Scientist: The target is a cupin type-2 domain-containing protein from Eubacteriales.

Target sequence: MNGEHIDMAQMPWTQIKPGADRITIHGEKCSAVLNRIVFGFPDYYHKHTNEQISYIVSGSCDFTVGELTYHAGQGDFIVIPSDTVHNATVTDPAGCTMLDIFSPRREEFPAGNPGWNAGNGV

Starting minibinder: VPAVYEKYFDEDQIELARIAGYSPEEAARLVRQGRGMEIVERALREQPNDPKLKEIKRVWQLMP

Modelled complex:
């Protein structure tokens, strides 16, 4: 796979469902995923084997990891260990945008970046 | 609509629990433990071609 420069101004947001948009960037061993979530979006407690680090780009949320809930605002990081139940509830009426880093890649997320698709297929 | 549902579930998640045969308390406990997909899979066994249930499954699988 070649290196890739991604101009985010040219990247379309993909709607997951009403109130949740996403841009997914896959690297070789990790994913960087922007998630844009409206206030009032339903909770979806879940877990996965990927380790996750979430960075709050804008807005705020109550971020639950295991048994603990953190109020997280712009500039905060949350570390979510492998196989740990988690959920983020948006608390800012204007919504919340998060950058989520996963390792290994979240392969079930369709890639947004062209270079990933060009270099990964067989 | 039981009060326990209002804090954790939207209408779709409430209906999912009913189809799967879980009480509100059981469903809430399973979801909070990260086991919501077990409820989805059970509901789909009861109604395997329901497009709303398939959409709920797709969305849950795509959560960050």

All structures and binding outcomes here are computer predictions, not measurements.

The first step is M63D. Binder Met63 rests against target Phe41, Tyr44 and His46, and its backbone hydrogen-bonds to His46 and Arg106. Does the variant retain, exceed or fall short of the starting design's predicted binding?

Colleague: It falls far short, so the start remains our reference, the best design so far. The variant cannot be placed reliably on the target. Aspartate probably puts a poorly solvated charge among aromatic rings that suit methionine.

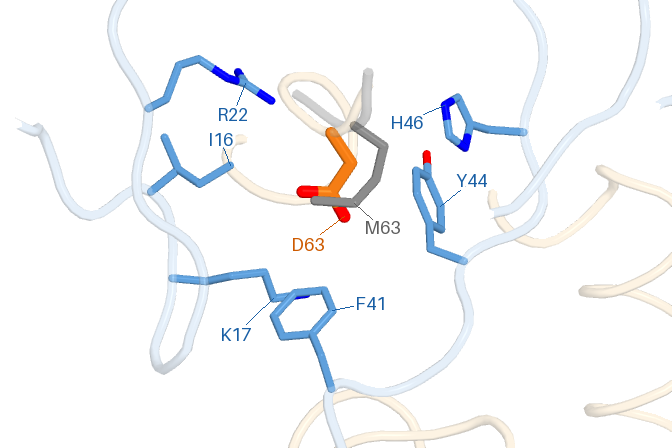
M63D near target Phe41, Tyr44 and His46, with the old side chain gray, the new one orange and target residues blue. These views use one predicted model apiece and draw its polar contacts as dashes; a bond that most other predictions lack is treated as absent in the text.

Scientist: Binder Phe9, in a loop, has no lasting target contact. True or false: F9M is predicted to favor binding.

Colleague: True, and it joins the reference. Met9 makes no lasting contact either, but neighboring binder Tyr8 now leans on target Tyr45. The more flexible side chain may let this stretch settle differently.

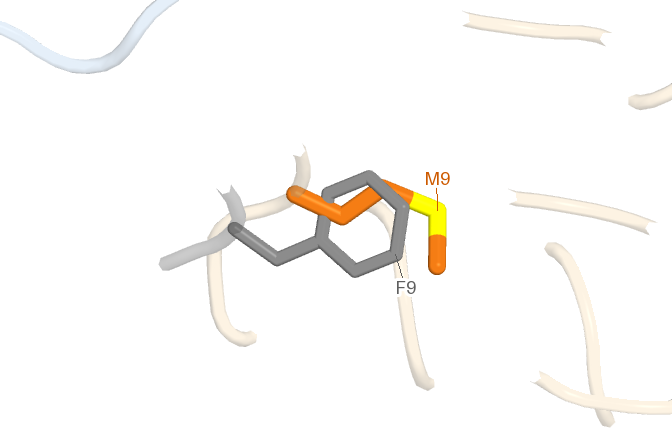
F9M, with no target residue close enough to draw.

Scientist: Next come Y8Q, Q13D and W60F together. Binder Tyr8 touches target Tyr45, Gln13 hydrogen-bonds to the backbone of target Asp43, and Trp60 lies against target Tyr44 while bonding to Tyr45's backbone. Predicted verdict?

Colleague: Detrimental, so all three are dropped. Gln8 and Asp13 have no stable contacts, and Phe60 keeps only its packing, lacking tryptophan's hydrogen-bond donor. Binder Val31 and Met63 also lose target Tyr45 and Phe41, respectively. The missing hydrogen bonds plausibly matter, but no single mutation can be blamed.

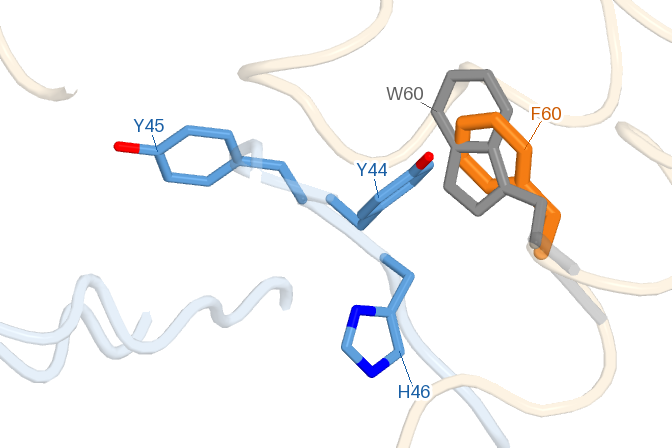
W60F beside target Tyr44, Tyr45 and His46.

Scientist: Binder Gly34, in a loop, just grazes target Tyr45, His46, Lys47 and Val85. Is the G34L variant expected to bind less or more avidly than the reference?

Colleague: Far less avidly, and no trustworthy complex emerges. There may be no room for a side chain here, or the loop may need a backbone shape that glycine adopts most easily.

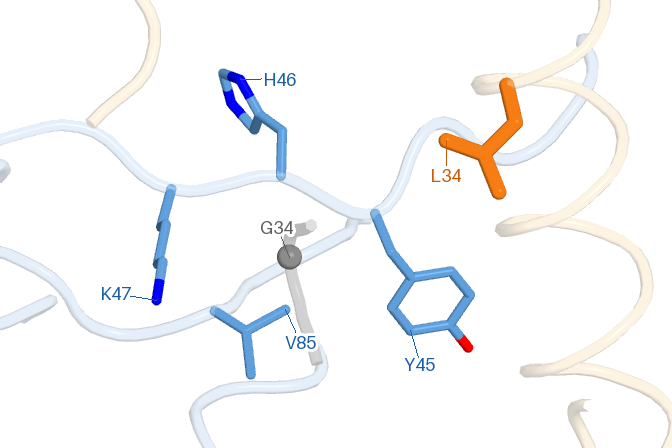
G34L laid onto the earlier design's pose, near target Tyr45, His46, Lys47 and Val85.

Scientist: A27M changes an alanine in binder helix 3 with no consistent target contact. How does predicted binding compare with the reference?

Colleague: It exceeds it, and A27M is carried forward alongside F9M. Met27 makes no consistent contact, so the effect is presumably indirect. Binder Tyr8 trades its packing on target Tyr45 for a backbone-to-backbone hydrogen bond with Asp43. Binder Asp10 gains a salt bridge to target Lys17 and a hydrogen bond to Tyr44.

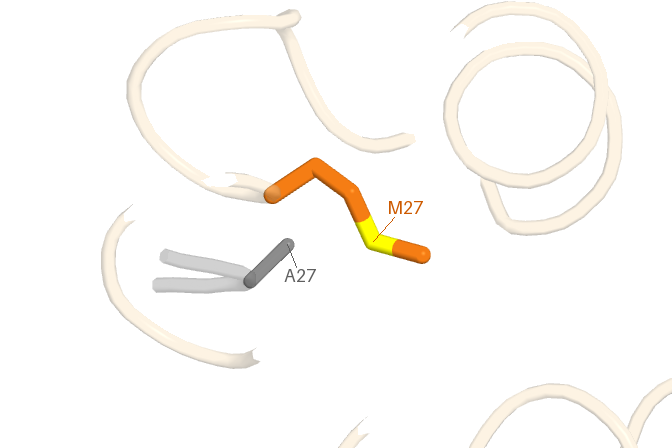
A27M, with no target residue within drawing distance.

Scientist: Binder Asp12, in helix 2, forms a salt bridge with target Lys17. True or false: the model favors D12E.

Colleague: False; it strongly disfavors it. Glu12 keeps the bridge, but binder Asp10 and Gln13 stop packing against target Tyr44. Accommodating the extra methylene may displace those neighbors, even though the charge is unchanged.

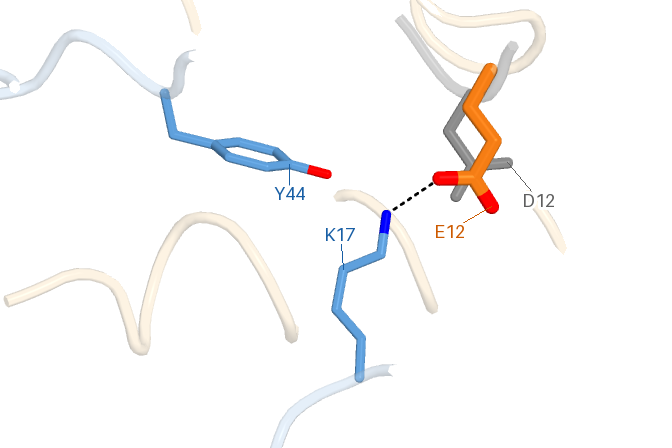
D12E with target Lys17 and Tyr44.

Scientist: Binder Gln61, in helix 5, hydrogen-bonds through its backbone to target Arg106. Verdict on Q61E?

Colleague: Neutral in the prediction, so the reference stands. Glu61 makes the same bond, which probably depends little on the side chain.

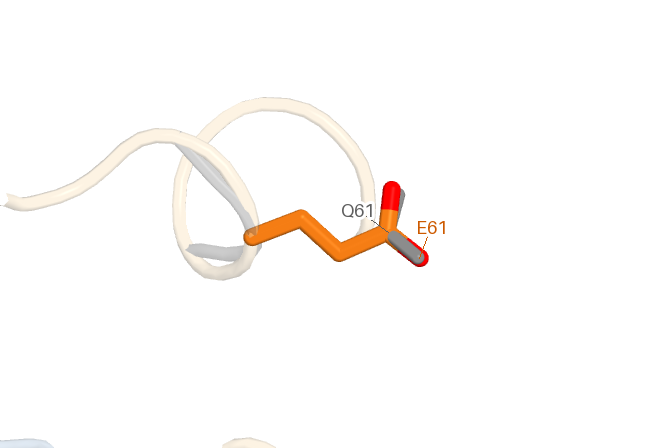
Q61E, with no target residue near enough to show.

Scientist: M63D comes up again, now on the updated reference. Binder Met63 still meets target Phe41, Tyr44 and His46, with backbone bonds to His46 and Arg106. Less or more avid binding?

Colleague: Far less avid, the model predicts, again without a reliable placement. Adding F9M and A27M apparently cannot offset a short, charged side chain in this aromatic site.

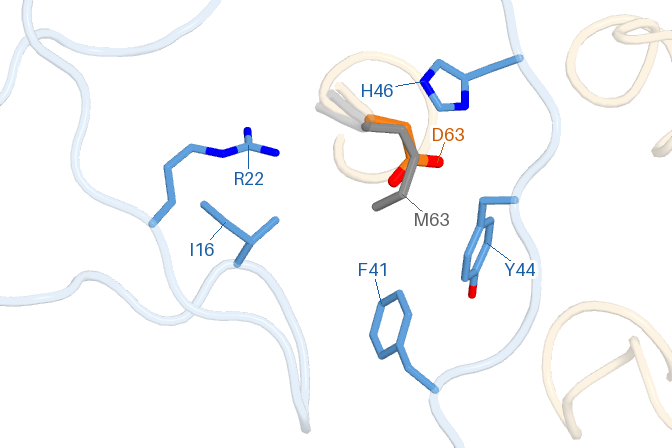
M63D among target Ile16, Arg22, Phe41, Tyr44 and His46.

Scientist: Binder Ser23 is a loop residue without a regular partner on the target. Does S23T retain, exceed or fall short of the reference's computed binding?

Colleague: It roughly retains it and is not adopted. Thr23 finds no partner either, so its added methyl group likely matters little to the interface.

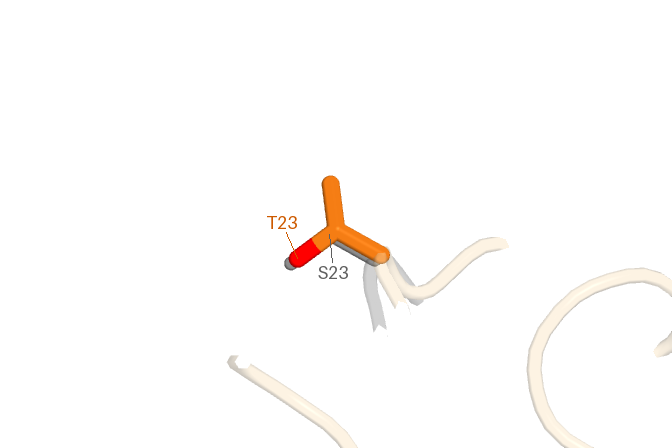
S23T, with no target residue close enough to appear.

Scientist: Binder Arg32, in helix 3, lies against target Tyr45 and hydrogen-bonds to Gly66's backbone. True or false: R32V would improve predicted binding.

Colleague: False; it is about unchanged, and Arg32 stays. Valine keeps the packing on target Tyr45 without the hydrogen bond, suggesting that bond contributes little.

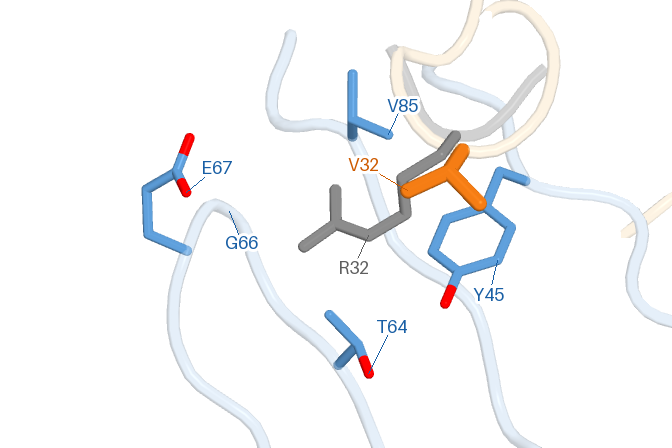
R32V near target Tyr45, Gly66 and Val85.

Scientist: M63P replaces the binder methionine that sits against target Phe41, Tyr44 and His46 and bonds through its backbone to His46 and Arg106. The model's verdict?

Colleague: Highly detrimental. Pro63 keeps those contacts except Phe41, and binder Pro64 even gains backbone bonds to target His48 and Arg106. However, binder Arg58 loses its bond to target Ile16, and binder Leu62 leaves target Glu108 and Phe109. The short, rigid ring probably fills the site poorly and shifts the preceding helix.

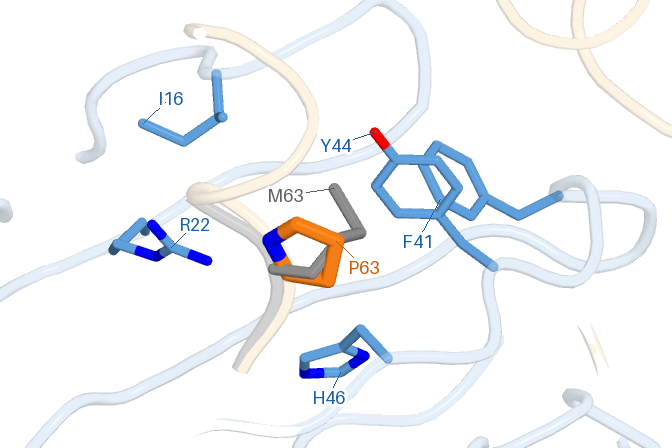
M63P beside target Phe41, Tyr44 and His46.

Scientist: Binder Gly34 now brushes target Tyr45 and Val85. Would the G34A variant bind less or more avidly in the model?

Colleague: Far less avidly, with no dependable bound arrangement. Even a methyl group fares as badly as leucine, which supports either a very close approach or a need for glycine's backbone freedom.

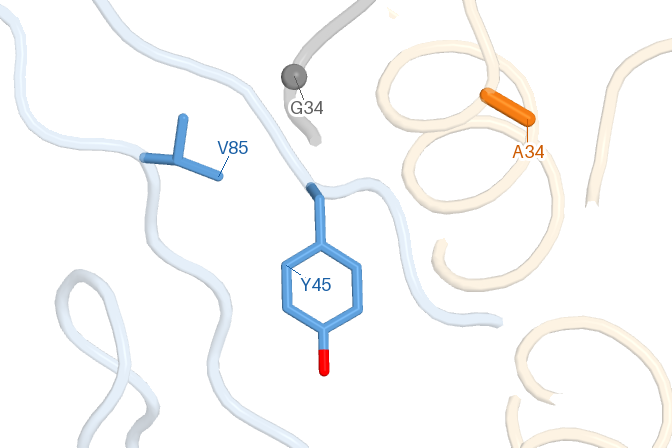
G34A laid onto the earlier design's pose, beside target Tyr45 and Val85.

Scientist: Binder Val59, in helix 5, touches target Lys17 and Tyr44. Where does V59F leave predicted binding relative to the reference?

Colleague: About level, so valine stays. Phe59 keeps both partners and also reaches target Ile16 and Phe41. Meanwhile, binder Arg58 and Leu62 lose their contacts with Ile16, and binder Met63 loses Phe41. The larger ring seems to take over its neighbors' contacts for no net gain.

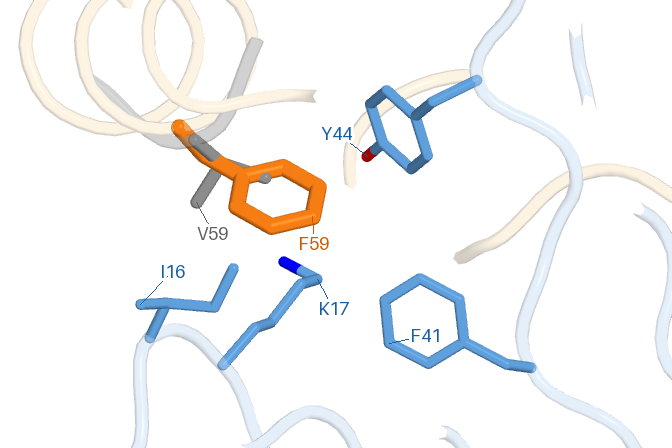
V59F with target Ile16, Lys17, Phe41 and Tyr44.

Scientist: Binder Tyr8, in helix 1, contacts target Asp43 and Thr89 and shares a backbone hydrogen bond with Asp43. True or false: Y8F is expected to favor binding.

Colleague: False; modelled binding is essentially unaffected, and the mutation is left out. Phe8 loses target Thr89 but keeps both interactions with Asp43, so the hydroxyl looks dispensable.

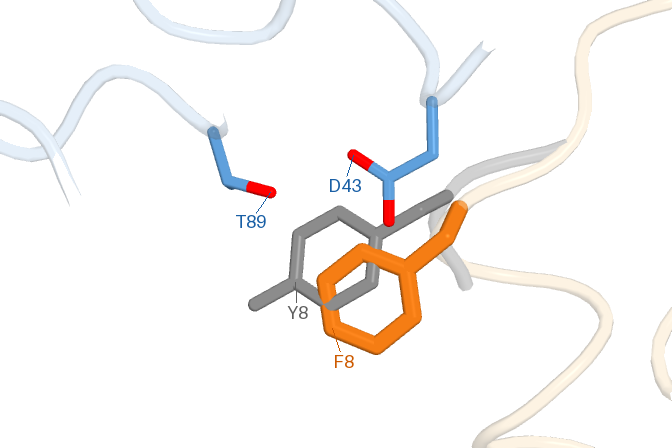
Y8F near target Asp43 and Thr89.

Scientist: This step combines V1S at the binder's N-terminus with I14L and I19V in helix 2. None of the original residues touches the target consistently. Verdict?

Colleague: Beneficial in the prediction, and all three enter the reference. The new residues make no consistent contact either, and binder Arg32 loses its bond to target Gly66. The contacts do not explain the gain, and no one mutation can be credited.

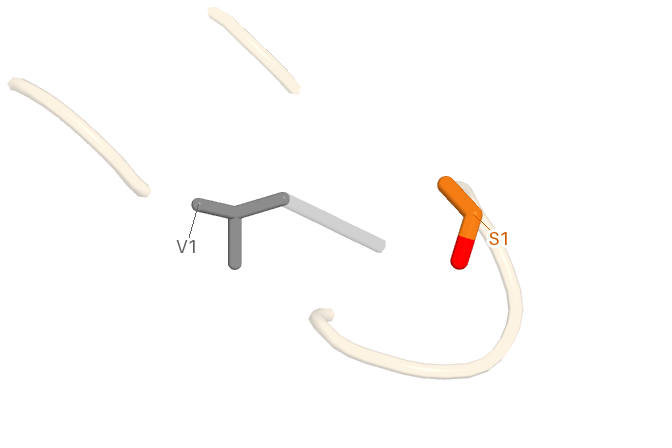
V1S, with the old binder laid onto the new pose and no target residue close enough to draw.

Scientist: Q61N shortens binder Gln61, whose backbone bonds to target Arg106. Is the variant predicted to bind less or more avidly?

Colleague: About equally avidly, so Gln61 remains. Asn61 keeps the bond and touches target Glu108, binder Tyr5 meets target Tyr45, and binder Arg32 regains target Gly66. These additions bring no clear benefit; as with Q61E, the backbone seems to be what counts.

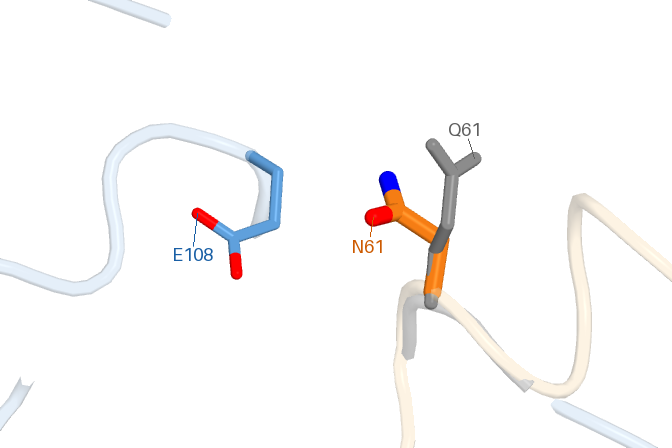
Q61N beside target Glu108.

Scientist: V59T puts a hydroxyl where binder Val59 meets target Lys17 and Tyr44. Does it retain, exceed or fall short of the reference's modelled binding?

Colleague: It approximately retains it and is not carried forward. Threonine keeps both contacts, probably because it is shaped like valine. Binder Arg32 regains its bond to target Gly66, while binder Arg58 and Leu62 lose target Ile16 and Glu108, respectively.

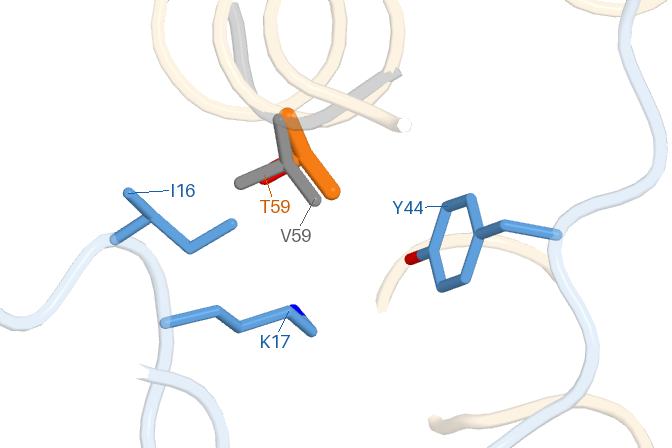
V59T near target Ile16, Lys17 and Tyr44.

Scientist: Now D10W, R32I and G34L. Binder Asp10 pairs with target Lys17, touches Pro42 and Tyr44, and hydrogen-bonds to Tyr44. Binder Arg32 rests on target Tyr45, and binder Gly34 skims Tyr45 and Val85. True or false: the combination favors predicted binding.

Colleague: False; it disfavors it heavily, leaving no credible placement. G34L did that alone earlier and may be sufficient here. Losing the salt bridge could add to the damage, but the effects cannot be separated.

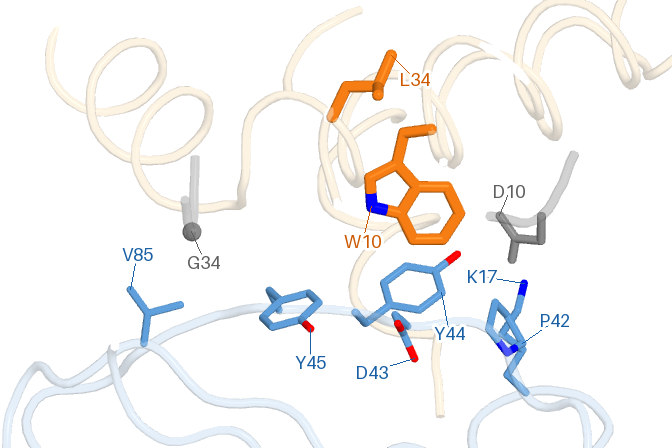
D10W and G34L laid onto the earlier design's pose, near target Lys17, Pro42, Tyr44, Tyr45 and Val85.

Scientist: Binder Gln13, in helix 2, hydrogen-bonds to the backbone of target Asp43 and lies against Tyr44. Predicted verdict on Q13L?

Colleague: Strongly detrimental. Leu13 still touches target Tyr44, but its side chain cannot hydrogen-bond. Binder Tyr8 also loses both interactions with target Asp43, and binder Asp10 loses its packing on Tyr44. The glutamine amide probably holds this whole region in register with the target loop.

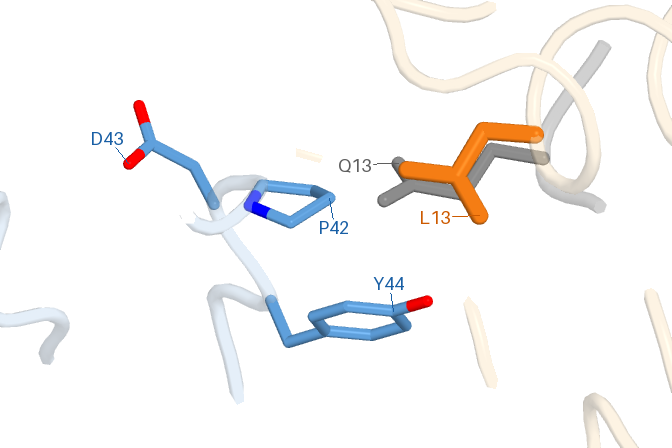
Q13L with target Pro42, Asp43 and Tyr44.

Scientist: Which design is best overall?

Colleague: The one carrying V1S, F9M, I14L, I19V and A27M. Its predicted binding is far better than the start's, and its interface is modelled with confidence, although none of those mutated residues contacts the target consistently.

Final sequence: SPAVYEKYMDEDQLELARVAGYSPEEMARLVRQGRGMEIVERALREQPNDPKLKEIKRVWQLMP

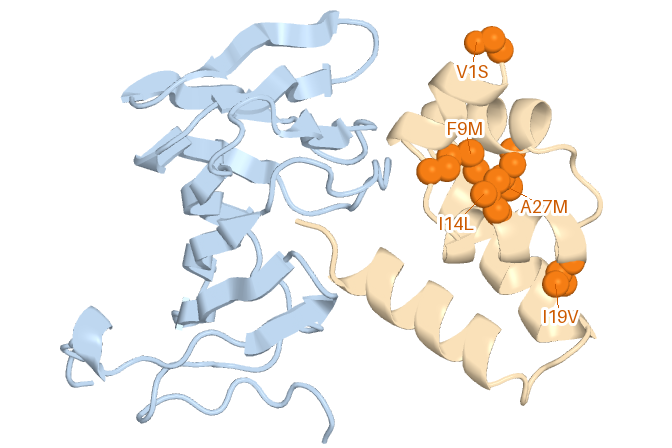
The whole final complex, with the target pale blue, the binder pale orange and side chains that differ from the start as orange spheres.

Scientist: What does this target want from a binder?

Colleague: The predictions favor a grip on the target loop from Phe41 to His46 that combines polar and nonpolar contacts. In the polar part, binder Gln13 offers an amide to the backbone of target Asp43, and binder Asp10 and Asp12 pair with target Lys17, with the shorter acid preferred at 12. Either tyrosine or phenylalanine serves at binder position 8.

The nonpolar part centers on binder Met63, a long, flexible side chain among target Phe41, Tyr44 and His46. Nearby, binder Trp60 packs against target Tyr44 and bonds to Tyr45, binder Leu62 covers target Ile16, Glu108 and Phe109, and binder Pro64 bonds to target His46 and His86, though none of these is tested alone.

Binder positions 23, 32, 59 and 61 tolerate the single mutations tried, without gaining from them. The predictions argue against replacing binder Gly34, putting aspartate or proline at 63, lengthening Asp12 or removing the amide at 13. They favor preserving those residues and varying positions outside the direct contacts, where all the computed gains here arise.